# Substitutions in a nanobody modelled against a clostridial DUF2922 protein

The target was a DUF2922 domain-containing protein from Clostridia.

Target sequence: MSIINQKDLVLTYKKEDDSHYSLTVADYKDGITDAEVKTGAQAILTQDIFAPGGMDLTALVSAKRVDKTTTDVSLAN

Starting nanobody, numbered sequentially along the chain: QVQLVESGGGMVQPGGSLRLSCAASGFTFRRYFMSWVRRAPGKGPEWVSTIENGRGNTNYADSVKGRFTISRDNAKNTLYLQMNSLKPEDTALYYCAALNVLGIDGHWGQGTQVTVSS

Predicted structure:
Amino acid sequence: MSIINQKDLVLTYKKEDDSHYSLTVADYKDGITDAEVKTGAQAILTQDIFAPGGMDLTALVSAKRVDKTTTDVSLAN
Amino acid sequence: QVQLVESGGGMVQPGGSLRLSCAASGFTFRRYFMSWVRRAPGKGPEWVSTIENGRGNTNYADSVKGRFTISRDNAKNTLYLQMNSLKPEDTALYYCAALNVLGIDGHWGQGTQVTVSS
């Protein structure tokens, strides 16, 4: 039996032109708290190494945990 | 401990191509967003491209879109930048950068020089 777990965090930011931009953070640490997510996601607003479309990110709009589990169905007789 | 080592830079004529590599060690590469950032002579840092860690979503600065392709190989802990149709304005020191979005830590390499000149 095979079980596949995928754990993503989808972070949505506002850019300088008020448009939205989303990041997907895969394989984040188990047990990460809401406070840790907020702190890490907000810290990116001060980083100079990521400016999609030539614009700074201005605000964190939302953060969502997206969990997916895939489990095989046995076909054995 | 943490190392990011860029390579593949050099001199090339306008219209030419180069492929940059960045070898990473000392951290869990697959958990980091990876970026290329460049610094042209007399200018500040300019973001070039980012590749996200899981599904491989990519984003590019308008100035390089359509000409550059970022990719990563998590099994080899290596980041790549394929640069085609190079222009003199692409001349810069190219840095590999790693960003742990949720751990708020980042790492930089020392850079590899790309020079596009006749």
């Amino acid at each position: 039996m095979s079980i596949i777990n995928q754990k993503d965090l989808v972070l949505t930011y506002k850019k300088e032109d008020d448009s939205h931009y989303s990041l997907t953070v895969a394989d984040y640490k188990d047990g990460i708290t809401d406070a840790e997510v907020k702190t890490g996601a907000q810290a990116i607003l001060t980083q100079d190494i990521f400016a999609p479309g030539g614009m700074d990110l201005t605000a964190l709009v939302s953060a969502k945990r997206v969990d997916k589990t895939t489990t095989d169905v046995s076909l054995a007789n | 401990q943490v190392q990011l080592v860029e390579s593949g830079g050099g001199m090339v004529q306008p219209g030419g191509s180069l492929r940059l590599s960045c070898a990473a060690s000392g951290f869990t590469f697959r958990r980091y967003f990876m970026s290329w950032v460049r610094r042209a002579p007399g200018k500040g840092p300019e973001w070039v491209s980012t590749i996200e860690n899981g599904r491989g979503n990519t984003n590019y600065a308008d100035s390089v879109k359509g000409r550059f392709t970022i990719s990563r190989d998590n099994a080899k802990n290596t980041l790549y930048l394929q640069m085609n149709s190079l222009k003199p304005e692409d001349t810069a020191l190219y840095y590999c950068a790693a960003l742990n979005v949720l751990g708020i830590d980042g790492h930089w390499g020392q850079g590899t020089q790309v020079t596009v000149s006749s």

All structures and binding effects here were predicted by computation, and experiments might show otherwise.

## Mutant 1

Against the starting parent sequence, the nanobody carrying p.Ser35Met, p.Asn53Trp and p.Ile104Lys lost heavily on predicted affinity. Originally, binder Ser35 and Asn53 hydrogen-bonded to the target backbone at Ile49 and Ala26, respectively, while binder Ile104 lay against a target helix. The mutant could not be placed reliably, so poorly accommodated bulk or charge was only a possible explanation.

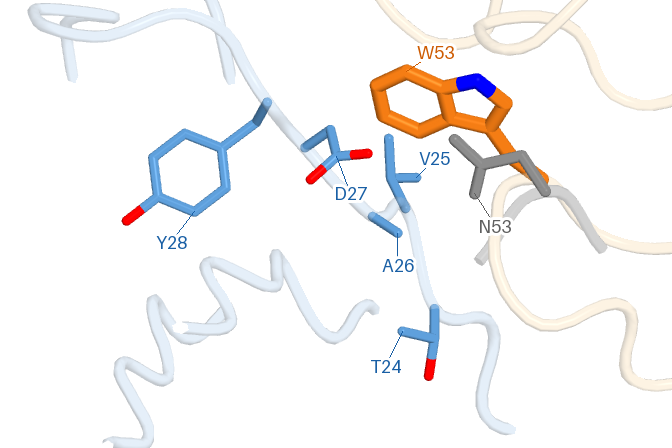
The p.Asn53Trp site, with the old side chain gray, the new one orange and target residues Thr24 to Tyr28 blue. Dashes in these pictures mark polar contacts in a single prediction; some don't hold up in repeat predictions, and the text doesn't count them.

## Mutant 2

With p.Arg31Tyr, p.Val101Ile and p.Ile104Pro in place, modelled binding was about the same as for the parent sequence, which was retained. In CDR1, Tyr31 rested against target Asp27, where arginine had formed a salt bridge and a backbone hydrogen bond. In CDR3, Ile101 kept valine's contacts with target Val25 and Ile44, while Pro104 found no lasting partner.

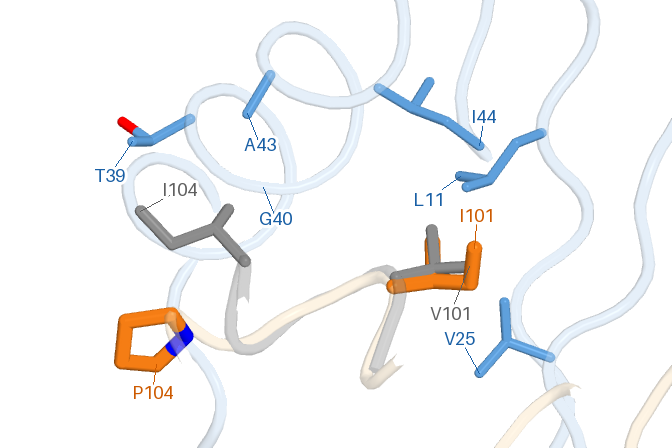
Substitutions p.Val101Ile and p.Ile104Pro near target Val25, Gly40, Ala43 and Ile44.

## Mutant 3

The pair p.Ile104Pro and p.Gly106Leu, when placed in the parent sequence, shifted predicted binding favorably, and both were carried forward. In CDR3, Pro104 touched target Gly40 and Ala43 but gave up Thr39, and Leu106 reached target Ile49, where glycine had made no stable contact. The new hydrophobic packing may have outweighed the loss of binder Arg31's salt bridge, although neither substitution was tested alone.

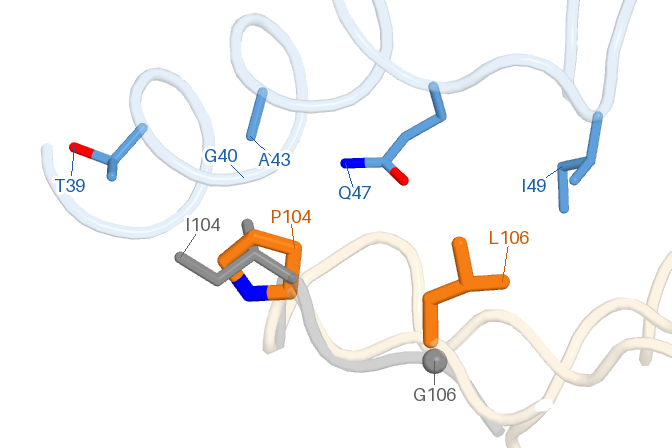
Substitutions p.Ile104Pro and p.Gly106Leu beside target Gly40, Ala43 and Ile49.

## Mutant 4

Against the new parent sequence, p.Val101Ile, p.Leu102Asn and p.Asp105Glu were predicted to leave the nanobody a poorer binder. In the parent's CDR3, Val101 touched target Val25, Leu102 nestled among target Leu9, Val25, Tyr28 and Ile32, and Asp105 had no steady partner. No dependable model of the mutant complex emerged, so contacts could not explain the decline.

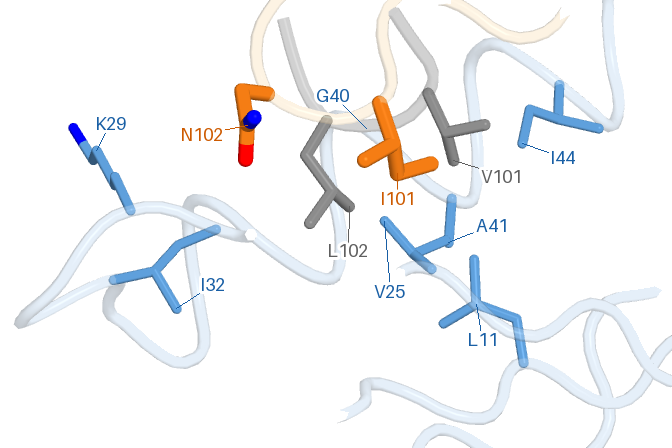
Substitutions p.Val101Ile and p.Leu102Asn with target Val25, Lys29 and Ile32.

## Mutant 5

The binder was modified through p.Arg31Lys, p.Glu52Asp, p.Gly54Glu and p.Arg55Tyr, and its computed affinity fell. Binder Lys31 formed a salt bridge with target Asp27, and binder Glu54 met target Ala26. In CDR2, Tyr55 traded the salt bridge to target Asp8 for hydrogen bonds and packing. Binder Asp52 lost glutamate's contact with target Leu23 and its bond to the target Thr24 backbone, suggesting that the shorter acid lacked reach.

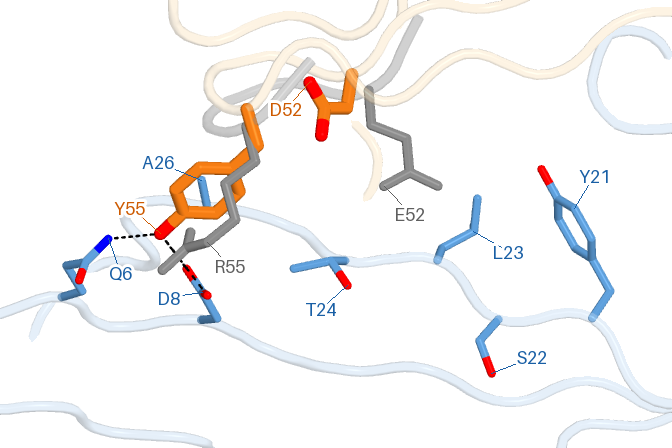
Substitutions p.Arg55Tyr and p.Glu52Asp facing target Gln6, Asp8, Leu23 and Thr24.

## Mutant 6

Against the parent sequence, the p.Leu99Thr, p.Val101Ile and p.Leu102Asn mutant tied on predicted affinity and was not adopted. Binder Thr99 exchanged leucine's packing against target Ile44, Ile49 and Phe50 for a hydrogen bond to target Gln47. Binder Asn102 left the hydrophobic cluster for target Lys29, while binder Ile101 added target Leu11 and Gly40. Gains and losses apparently balanced.

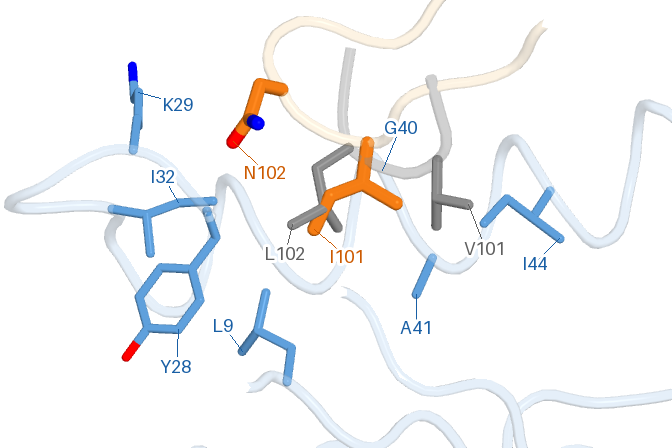
Substitutions p.Val101Ile and p.Leu102Asn among target Leu9, Lys29, Ile32 and Gly40.

## Mutant 7

With p.Arg31His, p.Val101Ile and p.Leu102Asn in place, predicted binding was weaker than for the parent sequence. Binder Ile101 spread across target Leu11, Val25, Gly40 and Ala41, but binder Asn102 only grazed the surface, and His31 lost arginine's hydrogen bond to the target Asp27 backbone. The extra packing seemed insufficient to repay those losses.

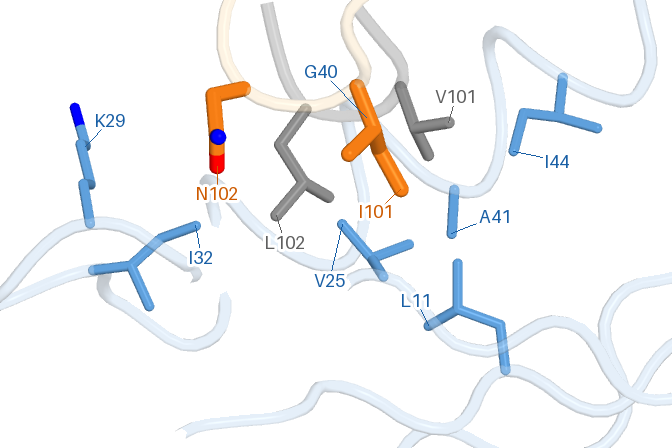
Substitutions p.Val101Ile and p.Leu102Asn near target Leu11, Val25, Lys29 and Ala41.

## Mutant 8

Introducing p.Arg55Asn, p.Asn59Leu and p.Leu102Phe into the parent sequence shifted computed binding unfavorably. The CDR2 substitutions removed the charge that paired with target Asp8 and the amide suited to bonding with target Tyr21, while binder Phe102 brought a large ring to leucine's site. Any of these might have mattered, but the mutant's binding arrangement was too uncertain to tell.

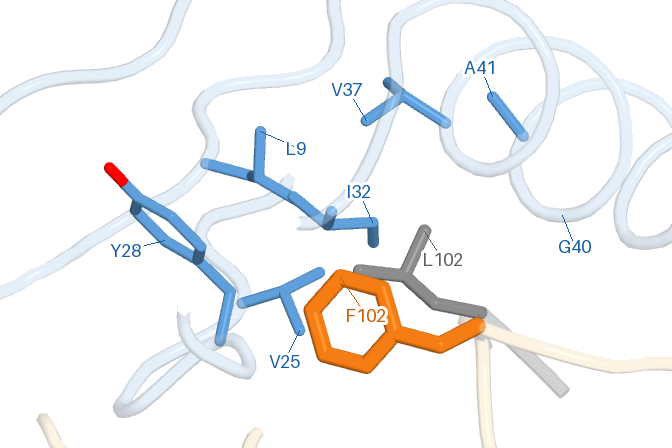
Substitution p.Leu102Phe with target Leu9, Val25, Tyr28 and Ile32.

## Mutant 9

Against the parent sequence, p.Arg31Tyr, p.Arg55Tyr, p.Gly103Leu and p.Pro104Ile were predicted to leave binding essentially unchanged, and none was kept. Binder Tyr31 leaned on target Asp27. Binder Tyr55 hydrogen-bonded to target Asp8 and covered target Thr24 and Ala26, perhaps compensating for the missing salt bridge. In CDR3, Ile104 regained target Thr39, and Leu103, like glycine, made no persistent contact.

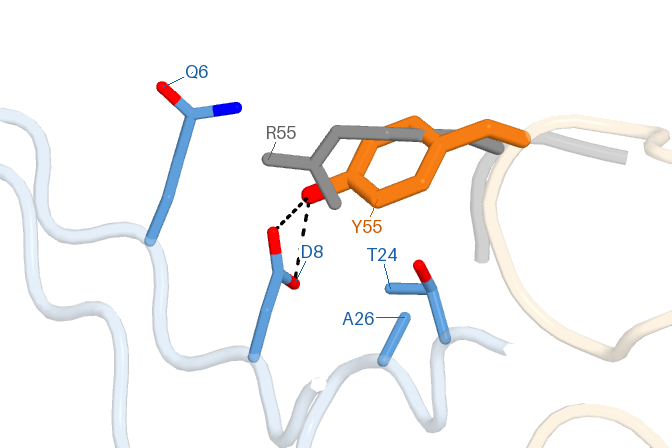
Substitution p.Arg55Tyr beside target Gln6, Asp8, Thr24 and Ala26.

## Mutant 10

The binder was altered through p.Phe33Leu, p.Leu99Thr, p.Val101Ile and p.Leu102Asn, and its predicted affinity rose. All four entered the parent sequence. Binder Ile101 settled among target Leu9, Leu11, Val25, Ile32, Gly40 and Ala41, while binder Thr99 and Asn102 hydrogen-bonded to target Gln47 and the target Lys29 backbone, respectively.

Only p.Phe33Leu distinguished this design from mutant 6, so it made the difference in this background. Yet Leu33, in CDR1, merely brushed the target strand from Leu23 to Val25, against which phenylalanine had packed. The smaller side chain may have let CDR3 seat more closely.

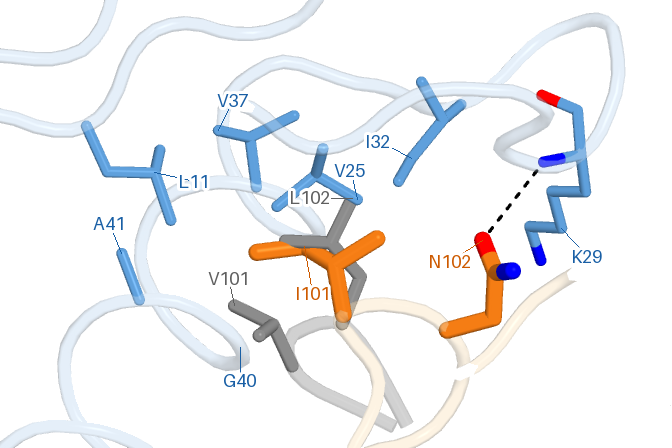
Substitutions p.Val101Ile and p.Leu102Asn among target Leu11, Val25, Lys29 and Ile32.

## Mutant 11

Against the updated parent sequence, the p.Arg31His and p.Asp105Glu mutant lost on modelled affinity. Binder Arg31 had held target Asp27 by a salt bridge, a backbone hydrogen bond and packing, whereas the shorter, mostly neutral histidine scarcely reached it. Binder Glu105, like aspartate, only skimmed target Gln47. Histidine, also present in mutant 7, seemed the likelier cause, although it was not isolated.

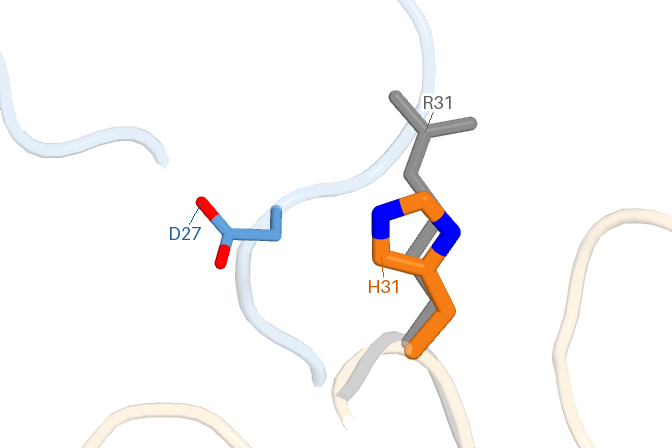
Substitution p.Arg31His opposite target Asp27.

## Mutant 12

With p.Leu33Ile and p.Leu106His in place, binding was expected to be weaker than for the parent sequence. Binder Ile33 pressed against target Leu23 and Val25, which leucine had hardly met. Binder His106 bonded to the target Ala43 backbone and touched target Ile44 but gave up target Ile49. Lost hydrophobic contact, or renewed crowding at binder position 33, could have outweighed the new bond.

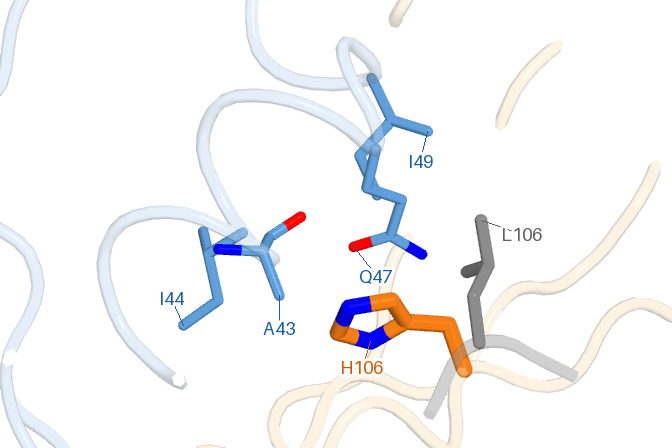
Substitution p.Leu106His near target Ala43, Ile44, Gln47 and Ile49.

## Mutant 13

Together, p.Arg31Tyr, p.Thr99Phe, p.Asn102Leu and p.Pro104Ile shifted the predicted binding of the parent sequence unfavorably. Binder Phe99 covered target Ala43, Ile44, Gln47 and Ile49, while binder Leu102 and Ile104 met only target Ile32 and Thr39, respectively. Polar bonds to target Asp27, Lys29 and Gln47 disappeared, and the new contacts apparently did not make up for them.

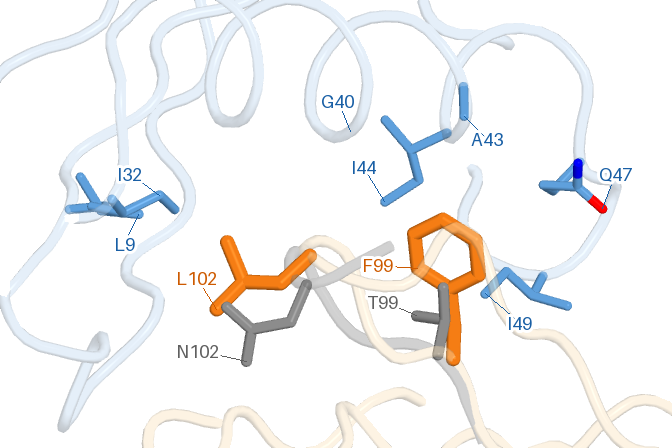
Substitutions p.Asn102Leu and p.Thr99Phe with target Ile32, Ile44, Gln47 and Ile49.

## Mutant 14

The binder received p.Arg30Lys, p.Gly103Pro and p.Asp105Glu, and its computed affinity rose, making this the parent sequence. The substituted residues' own contacts did not explain the gain: Lys30 and Pro103 had no stable partners, and Glu105 only grazed target Gln47. Binder positions 30 and 31 even lost their salt bridges to target Asp27, and binder Thr99 its hydrogen bond. However, binder Ile101 and Asn102 gained target Ile44 and Ile32, respectively, perhaps because proline reshaped or stiffened CDR3.

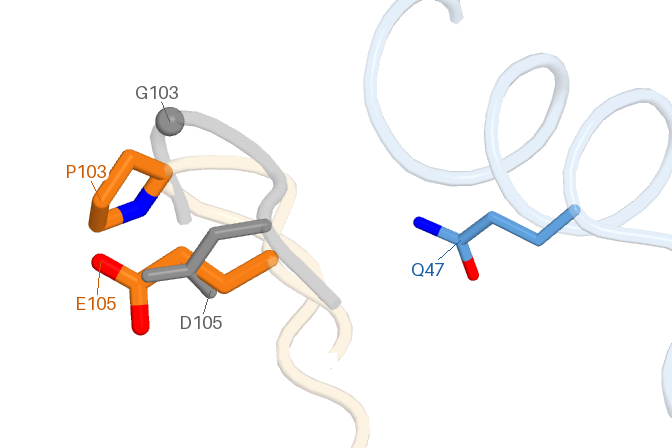
Substitutions p.Asp105Glu and p.Gly103Pro shown with target Gln47.

## Mutant 15

Against that parent sequence, the p.Arg31Tyr, p.Asn53Trp and p.Asn59Met mutant lost greatly on predicted affinity. Binder position 31 stayed marginal, and binder Trp53 preserved the bond to the target Ala26 backbone, but binder Met59 lost the hydrogen bond to target Tyr21. Farther away, binder Ile101 parted from target Leu11 and Val25, suggesting that bulkier CDR2 residues had disturbed the fit of CDR3.

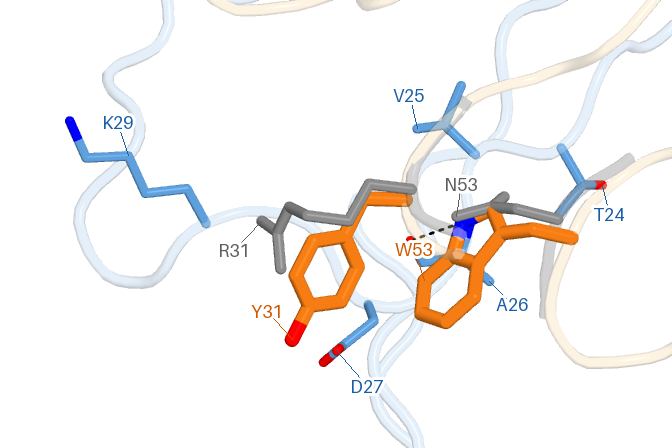
Substitutions p.Asn53Trp and p.Arg31Tyr near target Ala26, Asp27 and Lys29.

## Mutant 16

With p.Asn53Val, p.Thr99Trp and p.Ile101Trp in place, modelled binding was far weaker than for the parent sequence. Binder Asn53 had bonded to the target Ala26 backbone, and binder Thr99 and Ile101 had both rested on target Ile44. Two tryptophans may have overfilled that region, but no trustworthy structure was obtained to confirm this.

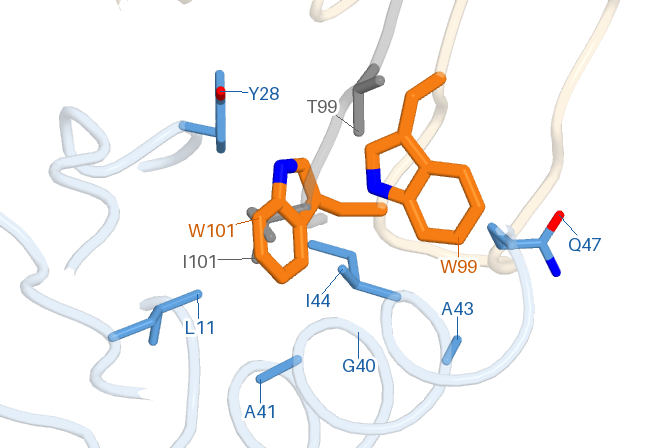
Substitutions p.Ile101Trp and p.Thr99Trp with target Leu11, Gly40, Ile44 and Gln47.

## The resulting design and the target's preferences

Mutant 14 was the best design overall and was predicted to bind far better than the starting nanobody, with moderate confidence in its modelled interface. It carried p.Arg30Lys, p.Phe33Leu, p.Leu99Thr, p.Val101Ile, p.Leu102Asn, p.Gly103Pro, p.Ile104Pro, p.Asp105Glu and p.Gly106Leu.

Final sequence: QVQLVESGGGMVQPGGSLRLSCAASGFTFKRYLMSWVRRAPGKGPEWVSTIENGRGNTNYADSVKGRFTISRDNAKNTLYLQMNSLKPEDTALYYCAATNINPPELHWGQGTQVTVSS

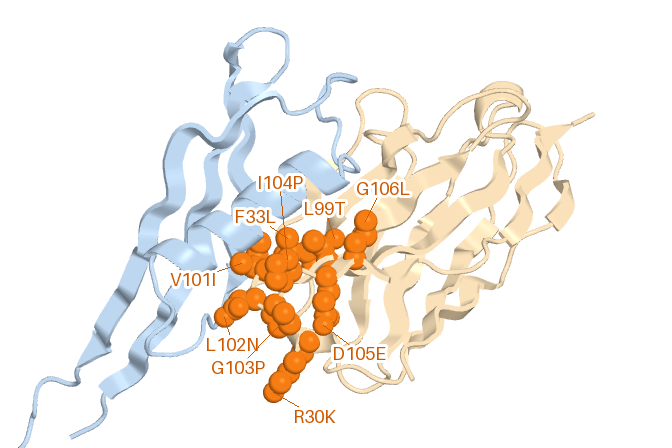
The whole final complex, with the target pale blue, the binder pale orange and side chains differing from the start as orange spheres.

The predictions favored medium-sized aliphatic side chains on the target's hydrophobic surfaces: binder Ile101 among target Leu11, Val25, Gly40 and Ile44, and binder Leu106 on target Ile49, alongside framework Trp47 and Trp108. Compact CDR3 neighbors (Thr99, Asn102, Pro103 and Pro104) were favored in combination, as was leucine over phenylalanine at binder position 33.

Along the target's strands, the predictions favored keeping CDR2 polar, with Glu52 and Asn53 bonding to the target backbone at Thr24 and Ala26, Arg55 pairing with target Asp8, and Asn59 bonding to target Tyr21. Salt bridges to target Asp27 appeared dispensable.

The binder changes to avoid, each judged only alongside other substitutions, were histidine at 31 or 106, large aromatic residues at 99, 101 or 102, and above all replacement of Asn53, which accompanied every large predicted loss.